A single tryptophan, the only aromatic residue at the site, lay among many lysines and arginines on the target, the regulatory protein zeste from Petrolisthes. The binder was a helical miniprotein of 83 residues. All interfaces were generated by modelling and then scored, so structures and binding effects alike were predictions rather than measurements.

Target sequence: MERTAPLSQTQRMALLNLIKERDSIVNNKSTAPVIIEAKKRTWEEIVVKFNALNPDQQPRSTKQLKRSYNHVKRKVKDEDREFKKKIKVTGGGCPPTAP

Starting binder: SELDRYARVIRKIADLNDVDAEAIRNYLVKIENGEYGNDRAADYFLEMIEDVAEDLIPDEPLARDLLRFVRRLRRRVRRRLAQ

This is the structural model for those sequences.
Amino acid sequence: MERTAPLSQTQRMALLNLIKERDSIVNNKSTAPVIIEAKKRTWEEIVVKFNALNPDQQPRSTKQLKRSYNHVKRKVKDEDREFKKKIKVTGGGCPPTAP
Amino acid sequence: SELDRYARVIRKIADLNDVDAEAIRNYLVKIENGEYGNDRAADYFLEMIEDVAEDLIPDEPLARDLLRFVRRLRRRVRRRLAQ
Repeated sequence: MERTAPLSQTQRMALLNLIKERDSIVNNKSTAPVIIEAKKRTWEEIVVKFNALNPDQQPRSTKQLKRSYNHVKRKVKDEDREFKKKIKVTGGGCPPTAP
Repeated sequence: SELDRYARVIRKIADLNDVDAEAIRNYLVKIENGEYGNDRAADYFLEMIEDVAEDLIPDEPLARDLLRFVRRLRRRVRRRLAQ
């Protein structure tokens, strides 16, 4: 069971910036083998650069950073879905309860 | 194919990564059938699917089943890499 402290907001933003700089590869929609290998190398670079920005802190693995990114993506998707539910509800704007 | 059972989980993985769900399914089918030419790419692709499927376990009933299926495929790929 692998448990580490969650990324701070500052660390999360640093990760997102590193990914944004490499968006064309990290988020490339192709499943071609050459692209899949490029994604692997790109994530290795992201991990090295992320840990270099945080030298006094616990180094993070590729899996930890990917998991953090996936959590951000899921939260964004979930929030967008909840927003769309709200705009479909008419009749005075009463907020929905938690699911 | 067993993959049809996991269609909803695969669509969530695809949506999260802005990739066509059919492309993910087709690559998994090719790997299942041994119809892939790049063992390292297949291994990493399966790792990518594992990582997202693990994160979906609380929310998707069949995510654990998909994870188990993908891990089985990955063992086959790794055996071929070892030859």

Each mutant was made from, and compared with, the template: the best design up to that point, initially the starting binder.

## Mutant 1: E47A+M48S

Binder residues E47 and M48, in helix 3, both grazed target K66, and M48 also grazed target K39. Replacing them with alanine and serine gave a predicted loss of affinity. The mutant had no reliable pose, and the effects of removing a charge and shortening a nonpolar side chain could not be separated.

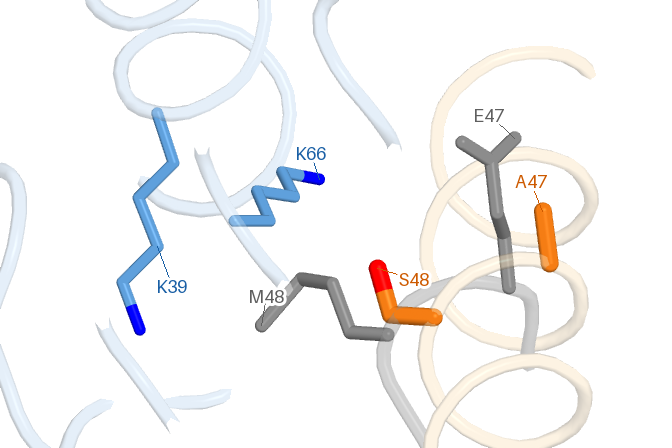
Binder replacements E47A+M48S with target K39 and K66, showing old side chains in gray, new ones in orange and target residues in blue. Here and below, any dashes link polar atoms that lie close in one sampled model; only those that persist from model to model count as bonds in the text.

## Mutant 2: M48V+D55A

M48V was paired with removal of binder D55, a helix 3 carboxylate in marginal contact with target R67, N70 and R74. Predicted affinity decreased sharply, and the binder could not be placed with confidence. Losing an acid beside the arginines may have mattered, as may valine's poor helix propensity.

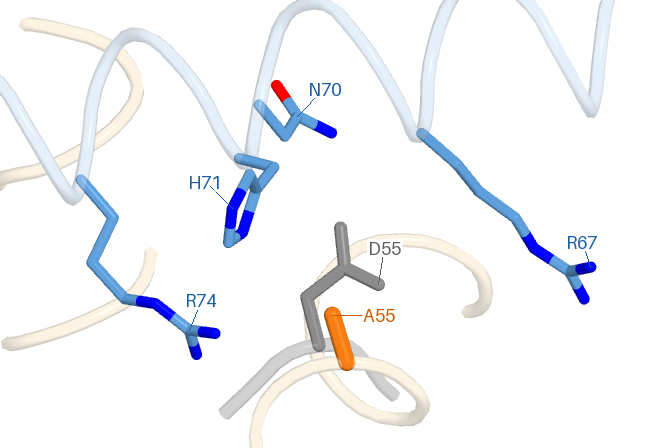
Binder replacement D55A with target R67, N70, H71 and R74.

## Mutant 3: D59E

Binder D59, in a loop, formed a salt bridge with target R74. Lengthening it to glutamate produced a predicted gain, and this mutant became the template. E59 kept the same bridge, its extra methylene perhaps letting the carboxylate reach the arginine more comfortably.

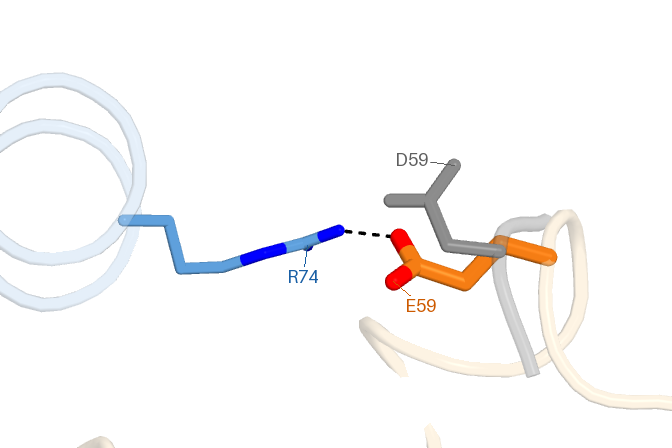
Binder replacement D59E with target R74.

## Mutant 4: Y27D+Y44F+E59Q

Binder Y27, in helix 2, rested on target I36, while binder E59 paired with target R74. Binder Y44, in helix 3, lay against target I36, K39 and K40 and hydrogen-bonded to K66. The triple replacement decreased predicted affinity.

D27 hydrogen-bonded to target T31, F44 lay against target E37 and K40 with no hydroxyl for K66, and neutral Q59 only brushed R74. Binder A41 also left target I36. New contacts, including a salt bridge from binder E47 to target K40, apparently did not compensate.

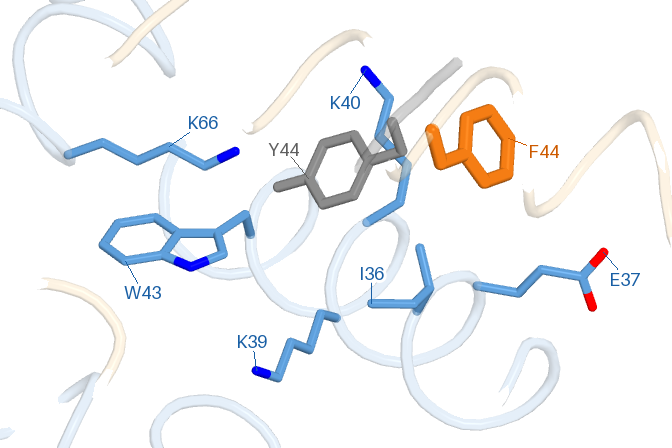
Binder replacement Y44F with target I36, E37, K39, K40, W43 and K66.

## Mutant 5: V19K+F45I

The binder's loop residue V19 leaned on target K29, and its helix 3 residue F45 on target I36. A large predicted loss followed their replacement. No dependable pose emerged, but a lysine may have been repelled by K29, and isoleucine may have covered I36 less well than the ring.

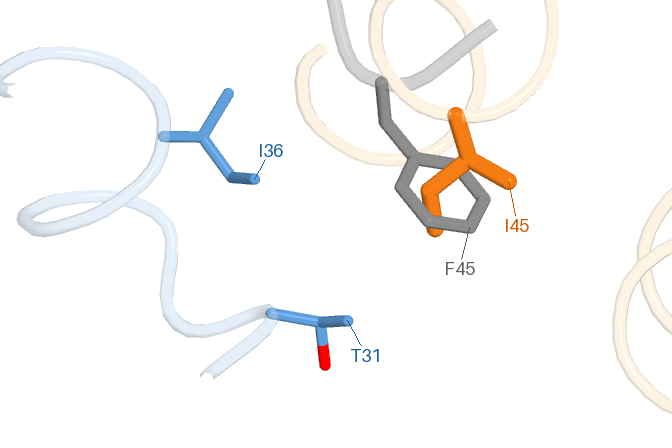
Binder replacement F45I with target T31 and I36.

## Mutant 6: N38A+M48E

Binder N38, in a loop, touched target P33 and hydrogen-bonded to target E37, whereas binder M48 only skimmed target K39 and K66. Predicted affinity decreased with this pair. E48 made a salt bridge with K66, but A38 had no side-chain amide for E37 and scarcely reached P33, which may have outweighed the new bridge.

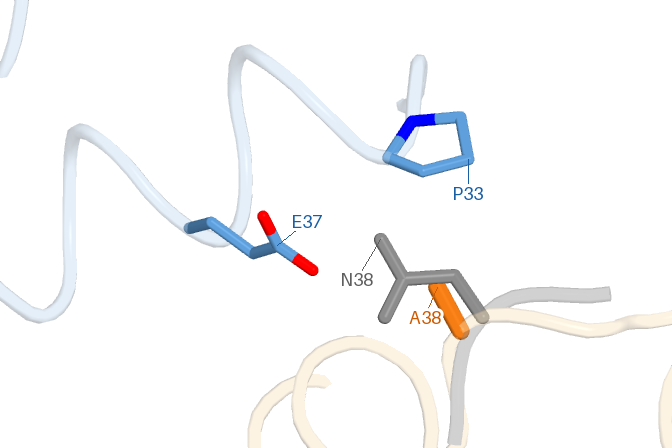
Binder replacement N38A with target P33 and E37.

## Mutant 7: L16R+V19T+E54A

Binder L16, in helix 1, nestled against target K73 and R74, with a backbone hydrogen bond to K73. Binder V19 touched target K29, and binder E54, in helix 3, formed a salt bridge with target K63. The predicted loss was large, and the pose was uncertain. Adding an arginine and removing an acid both made the binder more positive, probably a poor match for this basic surface.

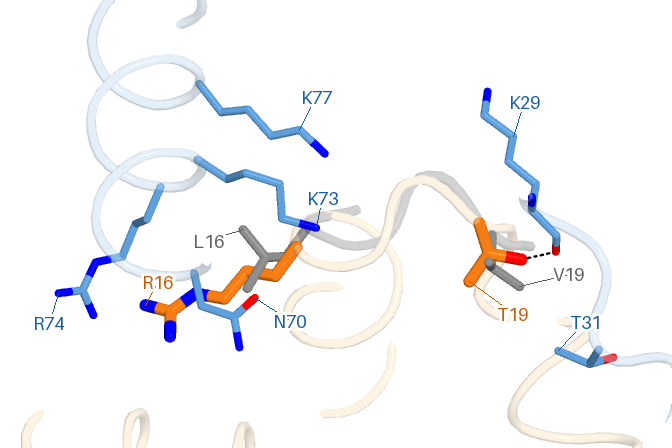
Binder replacements L16R+V19T with target K29, T31, N70, K73, R74 and K77.

## Mutant 8: N17I+E22R+M48E

In the template, binder N17 of helix 1 only brushed target K73, binder E22 of helix 2 had no persistent partner, and binder M48 grazed target K39 and K66. Together the replacements increased predicted affinity, and all three were carried forward.

E48 again bridged to K66, this time with binder N38 intact, while I17 and R22 remained peripheral. Binder D18 gained a salt bridge with target K73, and binder D51 and D55 settled against target K63 and R67, respectively. Better charge pairing was a plausible cause, although no replacement was tested alone.

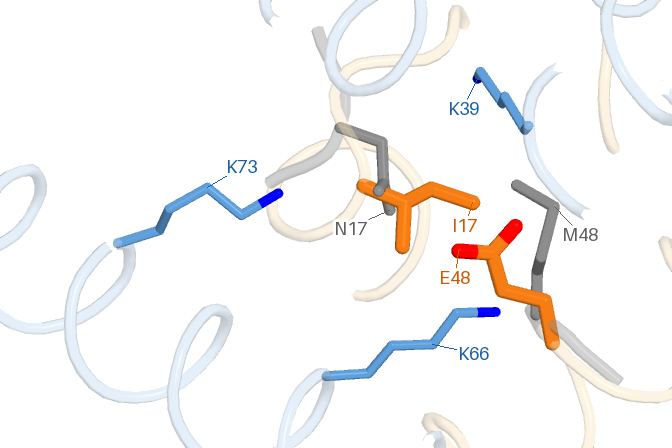
Binder replacements N17I+M48E with target K39, K66 and K73.

## Mutant 9: D18S+A23G

The binder's loop residue D18 formed salt bridges with target K73 and K77, while its helix 2 residue A23 lightly touched target T31. The result was a predicted gain, making this the new template.

S18 lay against target N27, hydrogen-bonded to N27 and K73, and made a backbone hydrogen bond with target K39. G23 stayed marginal. Nearby, binder V19 reached T31, binder D20 bonded backbone to backbone with target K29, and binder D15 moved its backbone bond from K77 to K73, although binder D55 loosened from target R67. The smaller residues may have let the loop sit closer, repaying the lost bridges.

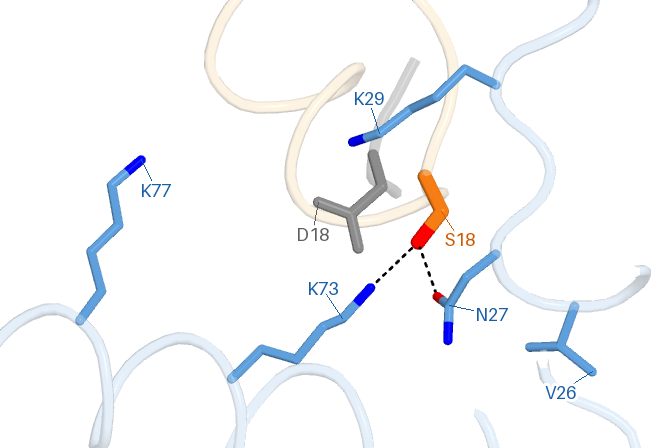
Binder replacement D18S with target V26, N27, K29, K73 and K77.

## Mutant 10: I24A

Binder I24, in helix 2, made only glancing contact with target T31. Trimming it to alanine caused a large predicted loss and left no trustworthy pose. So slight a contact did not explain the result.

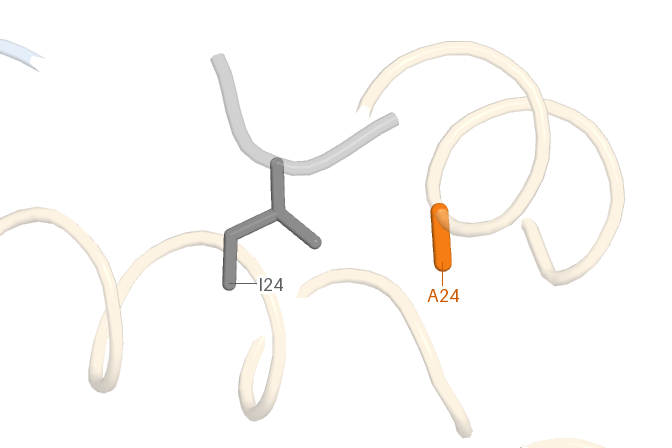
Binder replacement I24A laid onto the template's pose, with no target residue close enough to be drawn.

## Mutant 11: V19D+I24K

Binder V19 now rested on target K29 and T31, with binder I24 just touching T31. Predicted affinity fell steeply when both became charged. D19 found a salt bridge with target K39, and K24 remained marginal, but binder S18 lost target N27 and binder D15 lost its backbone bond to target K73. The new bridge seemed to come at the expense of the loop's fit.

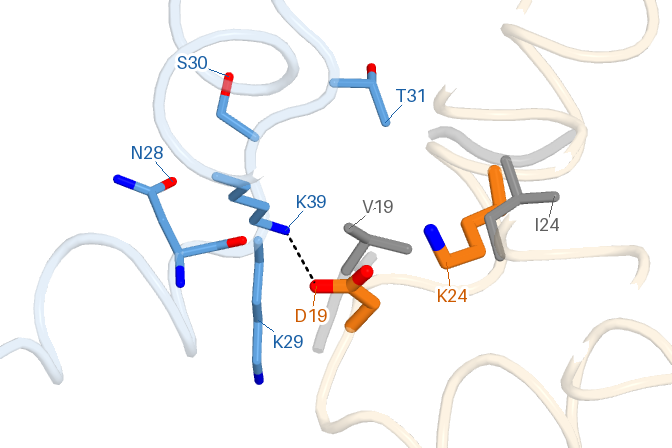
Binder replacements V19D+I24K with target N28, K29, S30, T31 and K39.

## Mutant 12: L16Q+S18G+I24K

Binder L16 lay against target N70 and R74 and held K73 through its backbone, binder S18 bonded to target N27, K39 and K73, and binder I24 skimmed target T31. Replacing all three brought a large predicted loss. Without a credible pose, the loss of leucine's nonpolar bulk, the missing serine hydroxyl and the added lysine all remained possible causes.

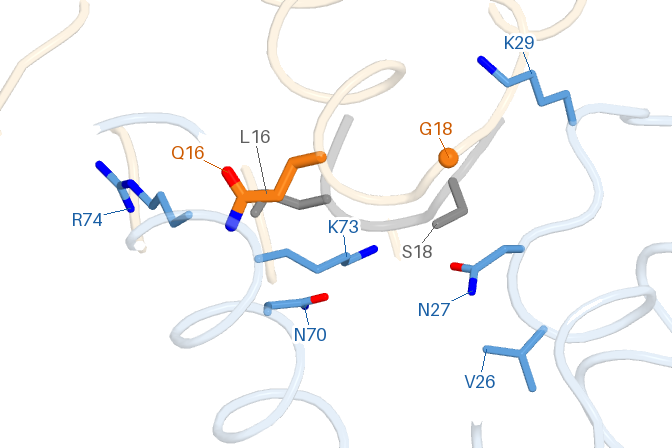
Binder replacements L16Q+S18G with target V26, N27, K29, N70, K73 and R74.

## Mutant 13: I24A+E32R

I24A, at the binder position grazing target T31, was combined with a charge reversal at binder E32, a helix 2 residue with no lasting target contact. Predicted affinity increased, and both replacements entered the template.

A24 still only grazed T31, R32 found no steady partner, and binder V19 slipped off target K29. E32R was the sole difference from mutant 10, but the contacts did not explain the reversal.

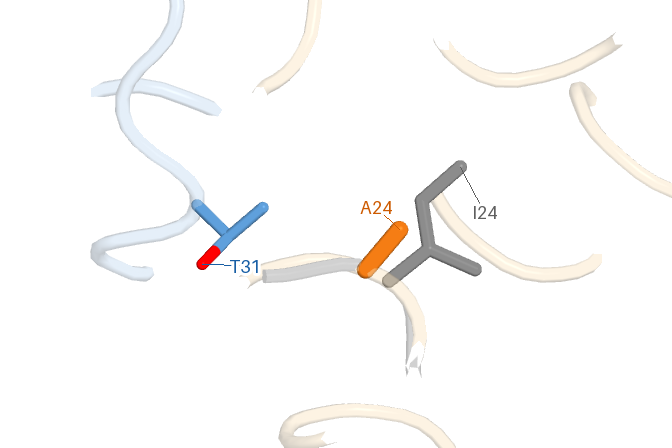
Binder replacement I24A with target T31.

## Mutant 14: A41D+E59L

Binder A41, in helix 3, fitted against target P33 and I36, and binder E59 paired with target R74. This mutant suffered a large predicted loss. Its pose could not be established, but it probably forced a carboxylate onto a nonpolar patch near target E37 while depriving R74 of its partner.

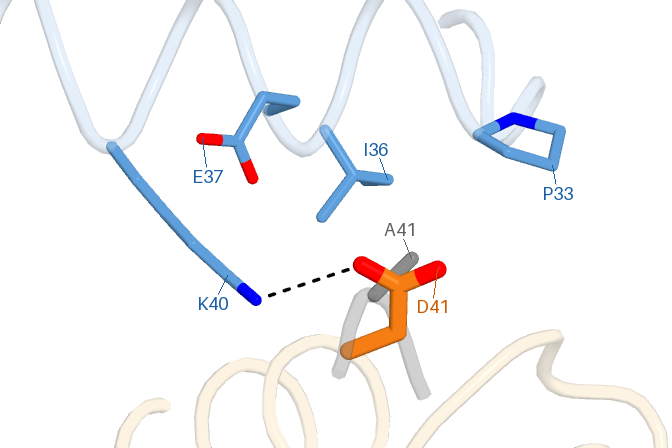
Binder replacement A41D with target P33, I36, E37 and K40.

## Mutant 15: G23A+Y27L

Binder G23 was at the edge of target T31, and binder Y27 rested on target I36. Predicted affinity was essentially unchanged, so the template stayed. A23 remained marginal, L27 lay against T31 instead of I36, and binder Y36 reached target P33. One set of packing contacts appeared to substitute for another.

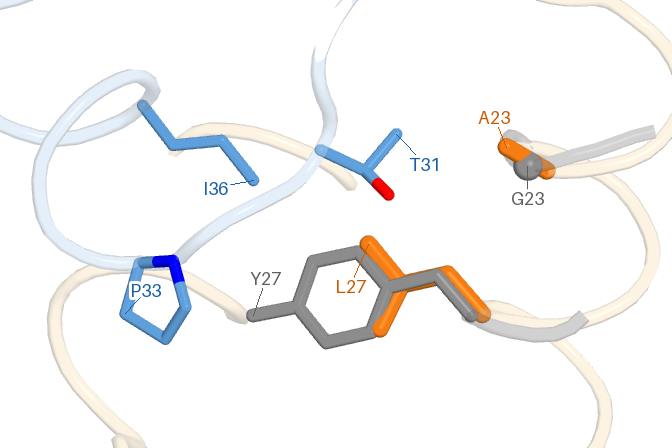
Binder replacements G23A+Y27L with target T31, P33 and I36.

## Mutant 16: D20A

The binder's loop residue D20 shared a main-chain hydrogen bond with target K29. Alanine made no appreciable difference to predicted affinity and was not adopted. The bond persisted, presumably because it did not need the carboxylate.

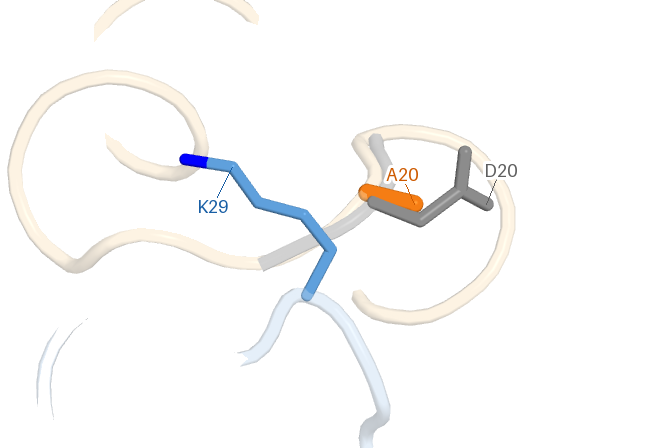
Binder replacement D20A with target K29.

## Mutant 17: F45M

Binder F45 pressed its ring against target I36. Methionine gave neither a clear predicted gain nor a loss, and phenylalanine was retained. M45 touched both I36 and target T31, suggesting that a long, flexible nonpolar chain could stand in for the ring.

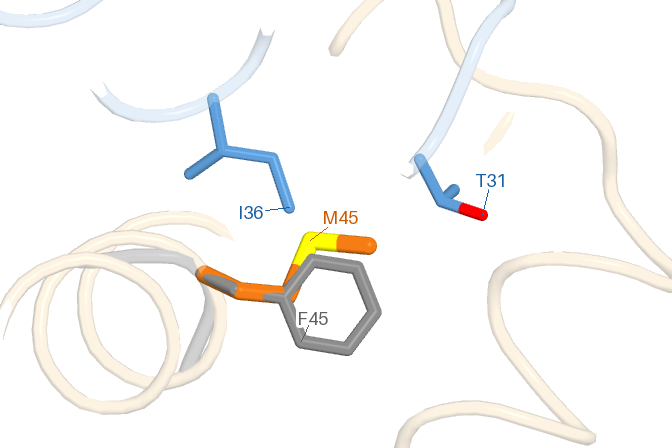
Binder replacement F45M with target T31 and I36.

## Mutant 18: G23N

Binder G23 made only faint contact with target T31. With asparagine, predicted affinity stayed about level, and the template was kept. N23 did settle against T31, but the added contact apparently contributed little.

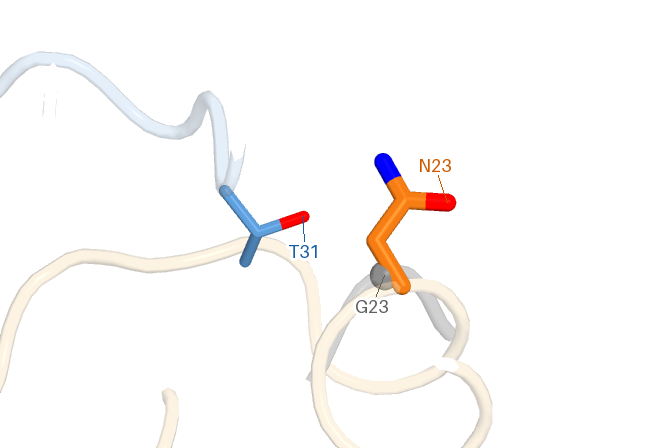
Binder replacement G23N with target T31.

## The resulting binder

Mutant 13 was the best design overall, with a confidently modelled interface and a large predicted gain over the start. It carried N17I+D18S+E22R+A23G+I24A+E32R+M48E+D59E.

Final binder: SELDRYARVIRKIADLISVDARGARNYLVKIRNGEYGNDRAADYFLEEIEDVAEDLIPEEPLARDLLRFVRRLRRRVRRRLAQ

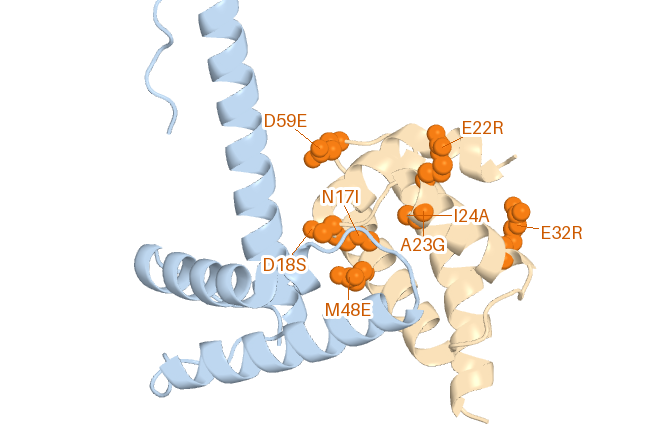
The final complex, with the target in pale blue, the binder in pale orange and side chains differing from the start as orange spheres.

The predictions favored acids facing the target's basic residues: binder E48 for K66, D51 and E54 for K63, D55 for R67, D15 for K77, and E59 for R74, where glutamate outperformed aspartate. Around target P33 and I36, they favored nonpolar cover from a small binder A41, Y27 or leucine, and F45 or methionine. Binder Y44 added packing and a hydrogen bond to target K66, and binder N38 supplied an amide for target E37.

In and beside the binder's first loop, the favored arrangement was nonpolar L16 against target N70 and R74, small polar S18 at target N27, and V19 on target T31. Binder position 20 worked through its backbone, and position 23 accepted glycine, alanine or asparagine.

The predictions argued against charge at binder positions 19 and 41, polar residues at 16, lysine at 24, alanine at 24 without E32R, and removal of the acids at 54, 55 and 59. Most of these warnings came from combined replacements, so they applied less firmly to any one position.